# Substitutions in a minibinder against a MarR family regulator

A tryptophan, with its broad two-ring side chain, is the most distinctive residue of the site examined here. It sits on a helix of the target, a transcriptional regulator of the MarR family.

Target sequence: MSATTPETPTKLQLMELLAAIGTAQWRDFAAAAAHHGLTSTQAKVLAQLNSPLPMRALATLLVCDASNVTGIIDRLEARSLVRREPDPADRRVKNVVATDEGRDVIRRVREEMQATSGALDTLDAEESATLHTLLARLRPGMEKNA

Starting 63-residue minibinder: MDKKLKKFLDYLESLYVKNGGKVSEKTFEHFFIGFLNYHSFDEDDLPELKKEFRKFLDDLFSR

This is the structural model for those sequences.
């Protein structure tokens, strides 16, 4: 038993809002990254390195070709923001690890993002919990491989 | 043309047709930004991707 309303948004209308919000967030992230001398892609990689990850896992998480990941990692390594280490369980696997400097710079980028993200402050606790539940439900379908 | 870009543009064209042309150019620009962010393209590739996307938009919305 559902109330019918003429204002029920279409799938396209929801897609438009998600894209616009995502664009705004991405621009804020890119601006914060640039303040700390990083391209947005370099910052995205650092953001994934809370723990060591093999190159193939990064390619999957970033949804990009392995050769593209290698180039990004090479540039970060040249800046001493990451390093490569053998995996303890299989020494043929190389893990990418954020250095202390790499962890510090991405922490500062995240702090700047949060300081400038006022739009989420318009939601009360119940609205935030509902939005989180809805976004978490949508995320797996939107992260499918290309 | 980049293979991922071609697949994305084909999808946009199908969406345009399915909705009777009632999708704004601005909306497709937002979708393109999401596409770029989703795939984590090398920054050196971005100018050519943007140029190809602009050409696609001009061709599609000039009809």

Every structure and binding effect below, however believable, is computed and has not been measured. Each round makes substitutions in the reference, the best binder so far, and compares the variant with it.

1. Up, down, or flat: predicted binding after Ile33Val, Asn37Trp and Phe41Tyr? Result: Up. The starting binder cannot be placed reliably on the target, but this variant can. On binder helix 2, Val33 rests against target Thr23 and Trp26, while Trp37 meets target Trp26 and Phe29 and makes a backbone hydrogen bond to Lys44. In the following loop, Tyr41 bonds through its backbone to target Thr41. Covering the aromatic patch plausibly helps, though no single substitution can be credited. All three are kept.

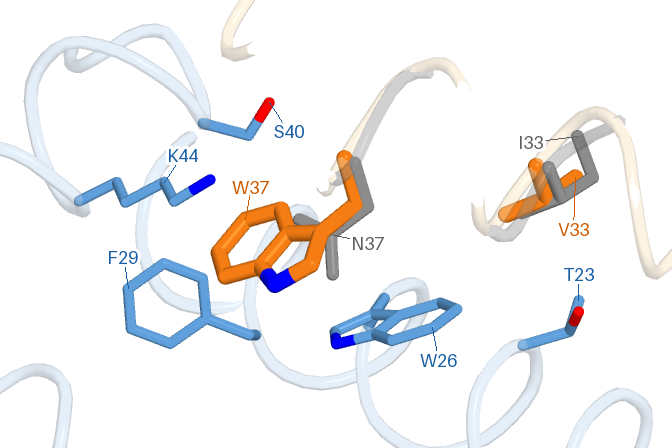
Asn37Trp and Ile33Val, with old side chains gray and new ones orange, beside target Thr23, Trp26, Phe29 and Lys44 in blue. Here and below, any dashes link polar atoms that lie close in one sampled model; the description keeps to bonds found in a majority of the models.

2. Could Thr27Ser and His30Asp, both on helix 2, cost the binder some of its grip? Result: No, the predicted grip tightens. Ser27 stays against target Glu16 and adds a hydrogen bond to it. Asp30, like the histidine, touches target Ala19 and Ala20 and bonds to Thr23, though it no longer packs against that threonine. Binder Phe31 now reaches target Glu16, so the smaller side chains may let the helices settle together. Both carry forward.

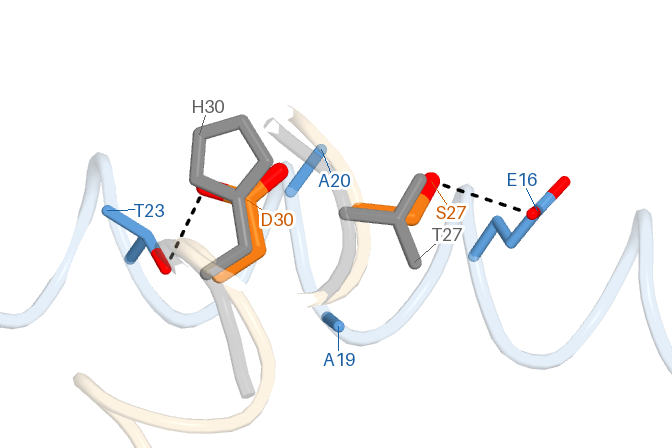
His30Asp and Thr27Ser with target Glu16, Ala19, Ala20 and Thr23.

3. If the variant with Glu13Ser and Ser40Thr were made, would it lose grip? Result: No, its grip is expected to tighten. Position 13, on helix 1, has no lasting target contact either way. In the loop, Thr40 keeps serine's hydrogen bonds to target Lys44 and the Leu62 backbone. It adds packing against target Lys44 and Cys64, and backbone-to-backbone bonds with Leu62 and Val63. Threonine's branching favors an extended backbone, which may encourage this pairing. Both substitutions join the reference.

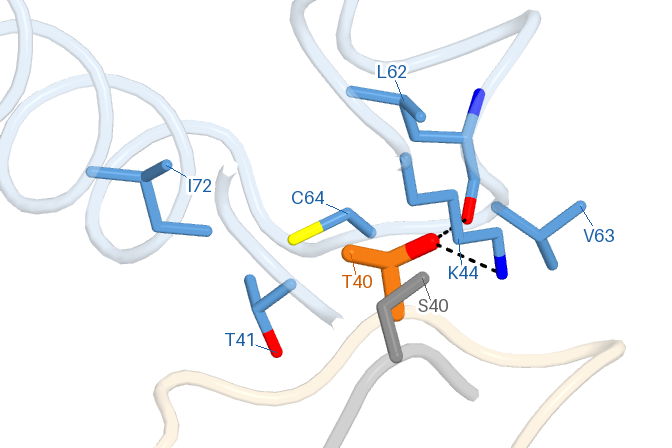
Ser40Thr with target Lys44, Leu62, Val63 and Cys64.

4. Does modelled binding go up, go down, or stay flat after Glu48Lys? Result: Flat. Neither side chain at this helix 3 position steadily touches the target, which probably explains why reversing the charge matters so little. Glu48 stays.

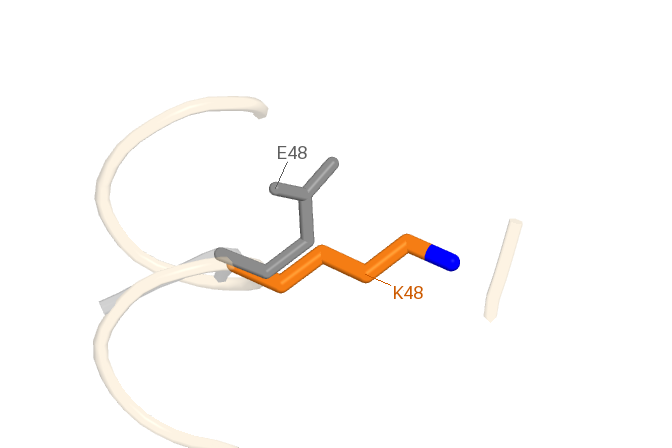
Glu48Lys, with no target residue near enough to draw.

5. Could Trp37Asn and Glu43Asp weaken the binder's hold? Result: No, the computed hold strengthens. The restored Asn37 still touches target Trp26 and keeps the backbone bond to Lys44, so a large ring seems unnecessary here. On helix 3, Asp43 gives up glutamate's salt bridge with target Arg75 and hydrogen-bonds to Thr39 and Thr41, whose hydroxyls may suit the shorter acid. Binder Thr40 loses its packing against target Lys44. This variant becomes the reference.

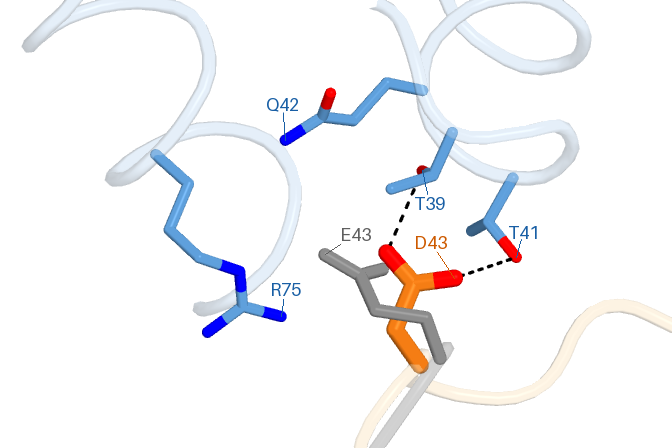
Glu43Asp with target Thr39, Thr41, Gln42 and Arg75.

6. Would a Pro47Glu variant lose grip on the target? Result: No, its predicted grip stays about the same. This helix 3 position makes no stable target contact before or after. Binder Asp42 loses a salt bridge with target Arg75, and binder Asp43 its bond to target Thr41, at no evident cost. The reference is unchanged.

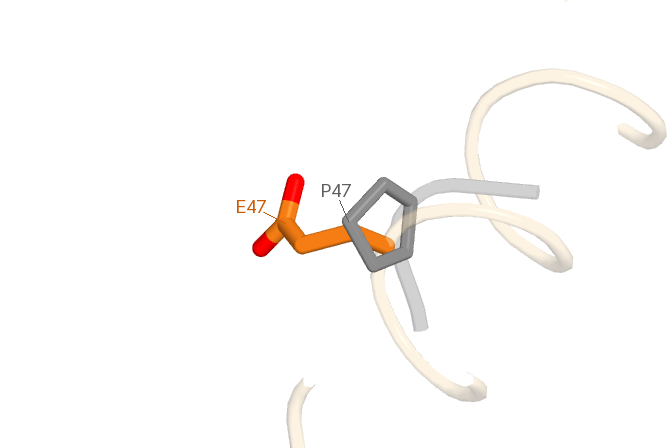
Pro47Glu, with no target residue within drawing range.

7. Up, down, or flat: computed binding after Asp45Thr? Result: Flat. Asp45, on helix 3, only grazes target Asn68, and threonine has no steady partner. So faint a contact apparently contributes little, and the substitution is not kept.

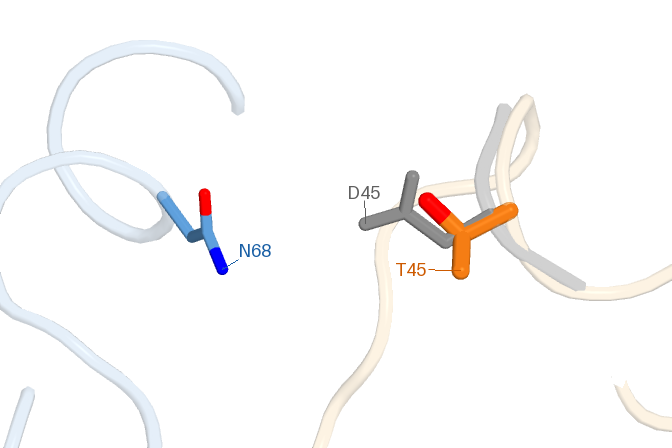
Asp45Thr with target Asn68.

8. Could Ser27Asn cost the binder some grip? Result: Yes, the modelled grip loosens sharply. Asparagine still touches and hydrogen-bonds to target Glu16, but binder Asn19 loses target Leu12, and binder Phe31 loses target Met15. The longer side chain may preserve its own bond by nudging its neighbors away. Ser27 remains.

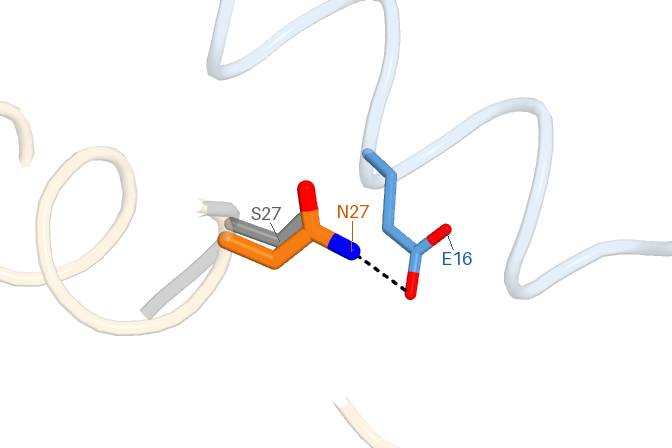
Ser27Asn with target Glu16.

9. If the variant with Phe31Leu and Asn37Val were made, would it lose grip? Result: Yes, its grip is predicted to loosen. On helix 2, the Phe31 ring spans target Met15, Glu16 and Ala19, whereas leucine reaches only Ala19. Val37 keeps asparagine's contacts with target Trp26 and Lys44, making the lost ring the likelier cause. Neither substitution is kept.

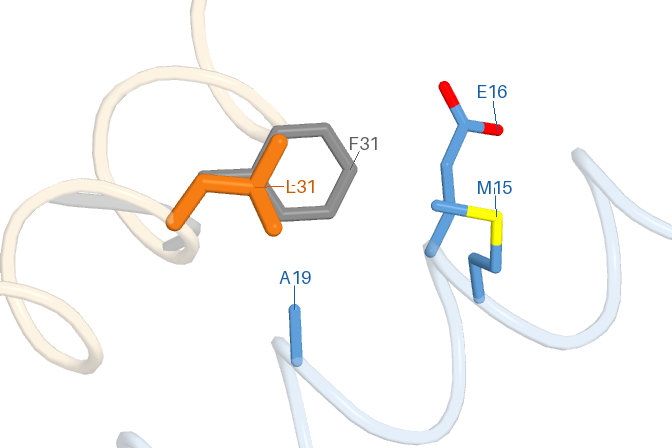
Phe31Leu with target Met15, Glu16 and Ala19.

10. Up, down, or flat: predicted binding after Phe31Leu alone? Result: Down, by a wide margin. Leucine again loses target Met15 and Glu16, and new contacts between binder Asp30 and target Thr23 do not compensate. This isolates the value of Phe31, which stays. Val37 seems to soften the loss in round 9, although its contacts do not show how.

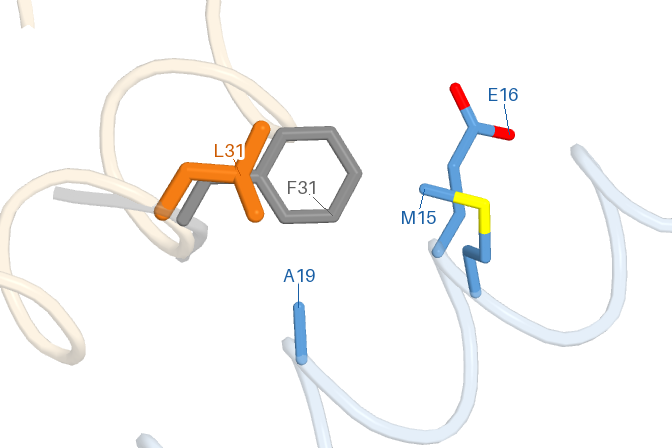
The single substitution Phe31Leu beside target Met15, Glu16 and Ala19.

11. Could Ser27Glu and Asp43Leu loosen the binder's hold? Result: Yes, the predicted hold is far weaker, and the binder has no reliable placement. Glu27 would put a negative charge beside target Glu16, and the Leu43 side chain cannot hydrogen-bond to target Thr39 or Thr41. Either or both could be responsible. The reference stands.

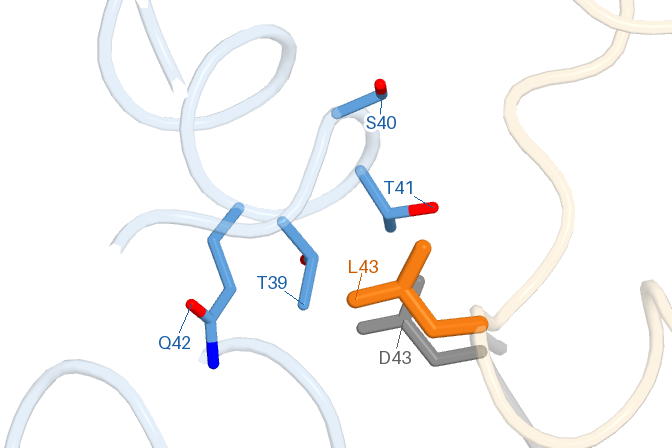
Asp43Leu, with the variant laid onto the reference's pose, near target Thr39, Thr41 and Gln42.

12. Would a variant carrying Asn19Glu and Ser27Tyr lose grip? Result: Yes, it is expected to lose a great deal. On helix 1, Glu19 drops asparagine's contact with target Leu12. Tyr27 spreads over target Leu12, Glu16 and Ala19 but lacks serine's hydrogen bond, while binder Phe31 loses target Met15, Glu16 and Ala19. The tyrosine may crowd out the more useful ring. Both substitutions are dropped.

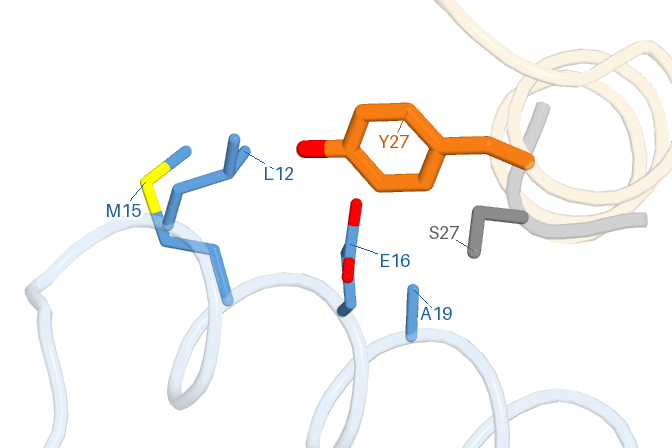
Ser27Tyr with target Leu12, Met15, Glu16 and Ala19.

13. Is modelled binding up, down, or flat after Phe28Leu? Result: Up. Neither residue at this helix 2 position steadily touches the target, so the contacts do not explain the gain. A change in the binder's internal packing is one possibility. Leu28 enters the reference.

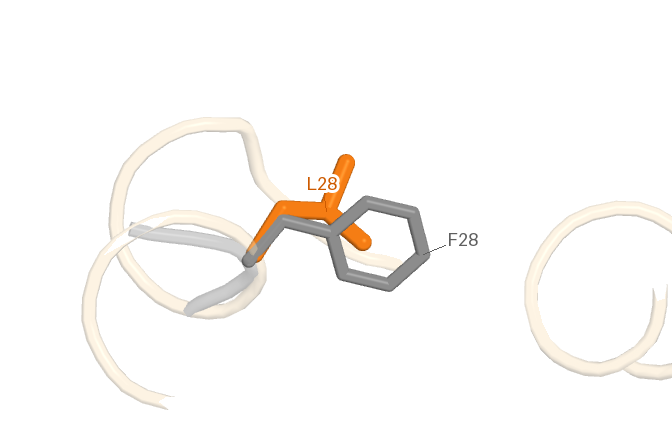
Phe28Leu, with no target residue close enough to show.

14. Could Thr40Ile and Tyr41Asn cost the binder some of its grip? Result: Yes, the computed grip loosens greatly. Isoleucine is branched like threonine but has no hydroxyl. It merely brushes target Thr41, and the bonds to target Lys44, Leu62 and Val63 disappear. Asn41 lies against target Asn68 instead of bonding to Thr41. Binder His39 loses its bond to target Lys44, and binder Asp42 replaces Asp43 at target Thr39, suggesting that the whole loop slips. Neither substitution carries forward.

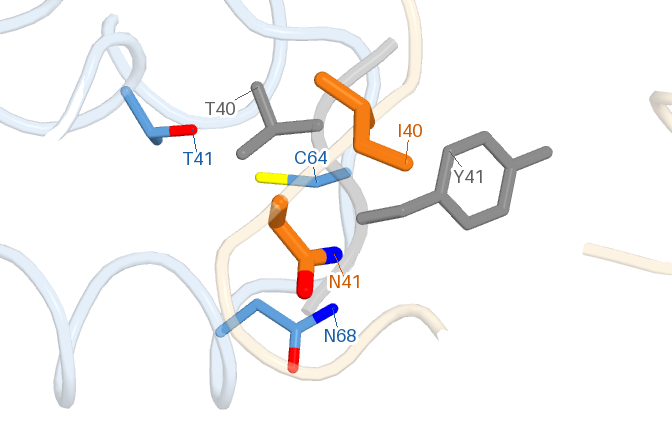
Thr40Ile and Tyr41Asn, with the old binder laid onto the new pose, near target Thr41, Cys64 and Asn68.

15. If Ser27Arg, Asn37Gln and Asp43Leu were made together, would the binder lose grip? Result: Yes, its predicted grip falls steeply, and no dependable bound arrangement emerges. The replaced residues contact target Glu16, Trp26, Lys44, Thr39 and Thr41. Arginine could in principle pair with Glu16, but like round 11 this variant combines a larger residue 27 with Leu43, so the causes cannot be separated. The reference is retained.

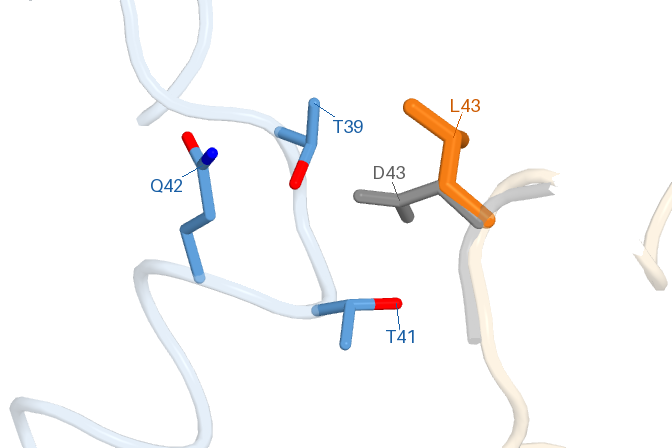
Asp43Leu, with the variant superimposed on the reference's pose, beside target Thr39, Thr41 and Gln42.

16. Up, down, or flat: predicted binding after Leu36Val, Tyr41Trp and Leu46Phe? Result: Flat. On helix 2, Val36 loses only a glancing contact with target Lys44. On helix 3, Phe46 skims target Thr41 as leucine does. Trp41 keeps the loop's bond to that threonine, probably because a backbone bond can survive an exchange of aromatic rings. None is kept.

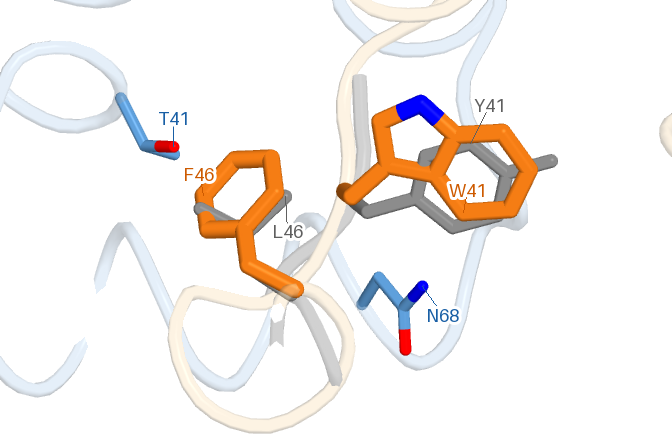
Tyr41Trp and Leu46Phe with target Thr41 and Asn68.

The best design overall comes from round 13 and carries Glu13Ser, Thr27Ser, Phe28Leu, His30Asp, Ile33Val, Ser40Thr, Phe41Tyr and Glu43Asp. It is predicted to bind far better than the start, with a confidently modelled interface.

Final sequence: MDKKLKKFLDYLSSLYVKNGGKVSEKSLEDFFVGFLNYHTYDDDDLPELKKEFRKFLDDLFSR

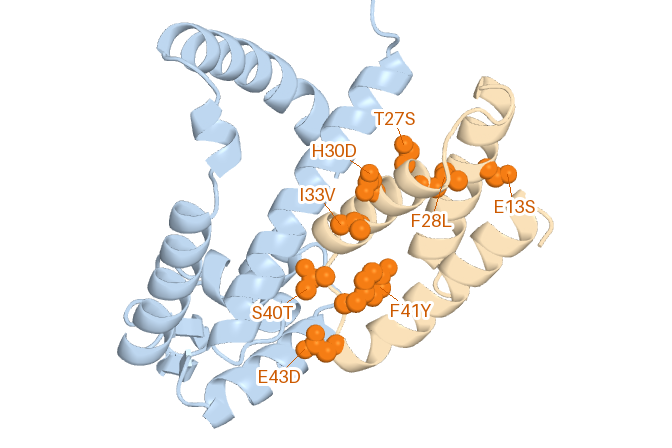
The final complex, with the target pale blue, the binder pale orange and side chains that differ from the start as orange spheres.

The predictions favor a binder whose helix 2 fits closely along the target from Met15 to Trp26. That means a small hydrogen-bonding serine at 27 and a phenylalanine ring at 31, supported by compact Asp30 and Val33. Position 37 is more tolerant, and just off the interface Leu28 is preferred to phenylalanine.

Further along, they favor Thr40 pairing with the target backbone at Leu62 and Val63, and a short acid at 43 facing target Thr39 and Thr41. Either tyrosine or tryptophan serves at binder position 41. They argue against enlarging residue 27 or trading Phe31 for leucine. Hydrophobic replacements for Thr40 and Asp43 also look best avoided, although those appear only alongside other substitutions.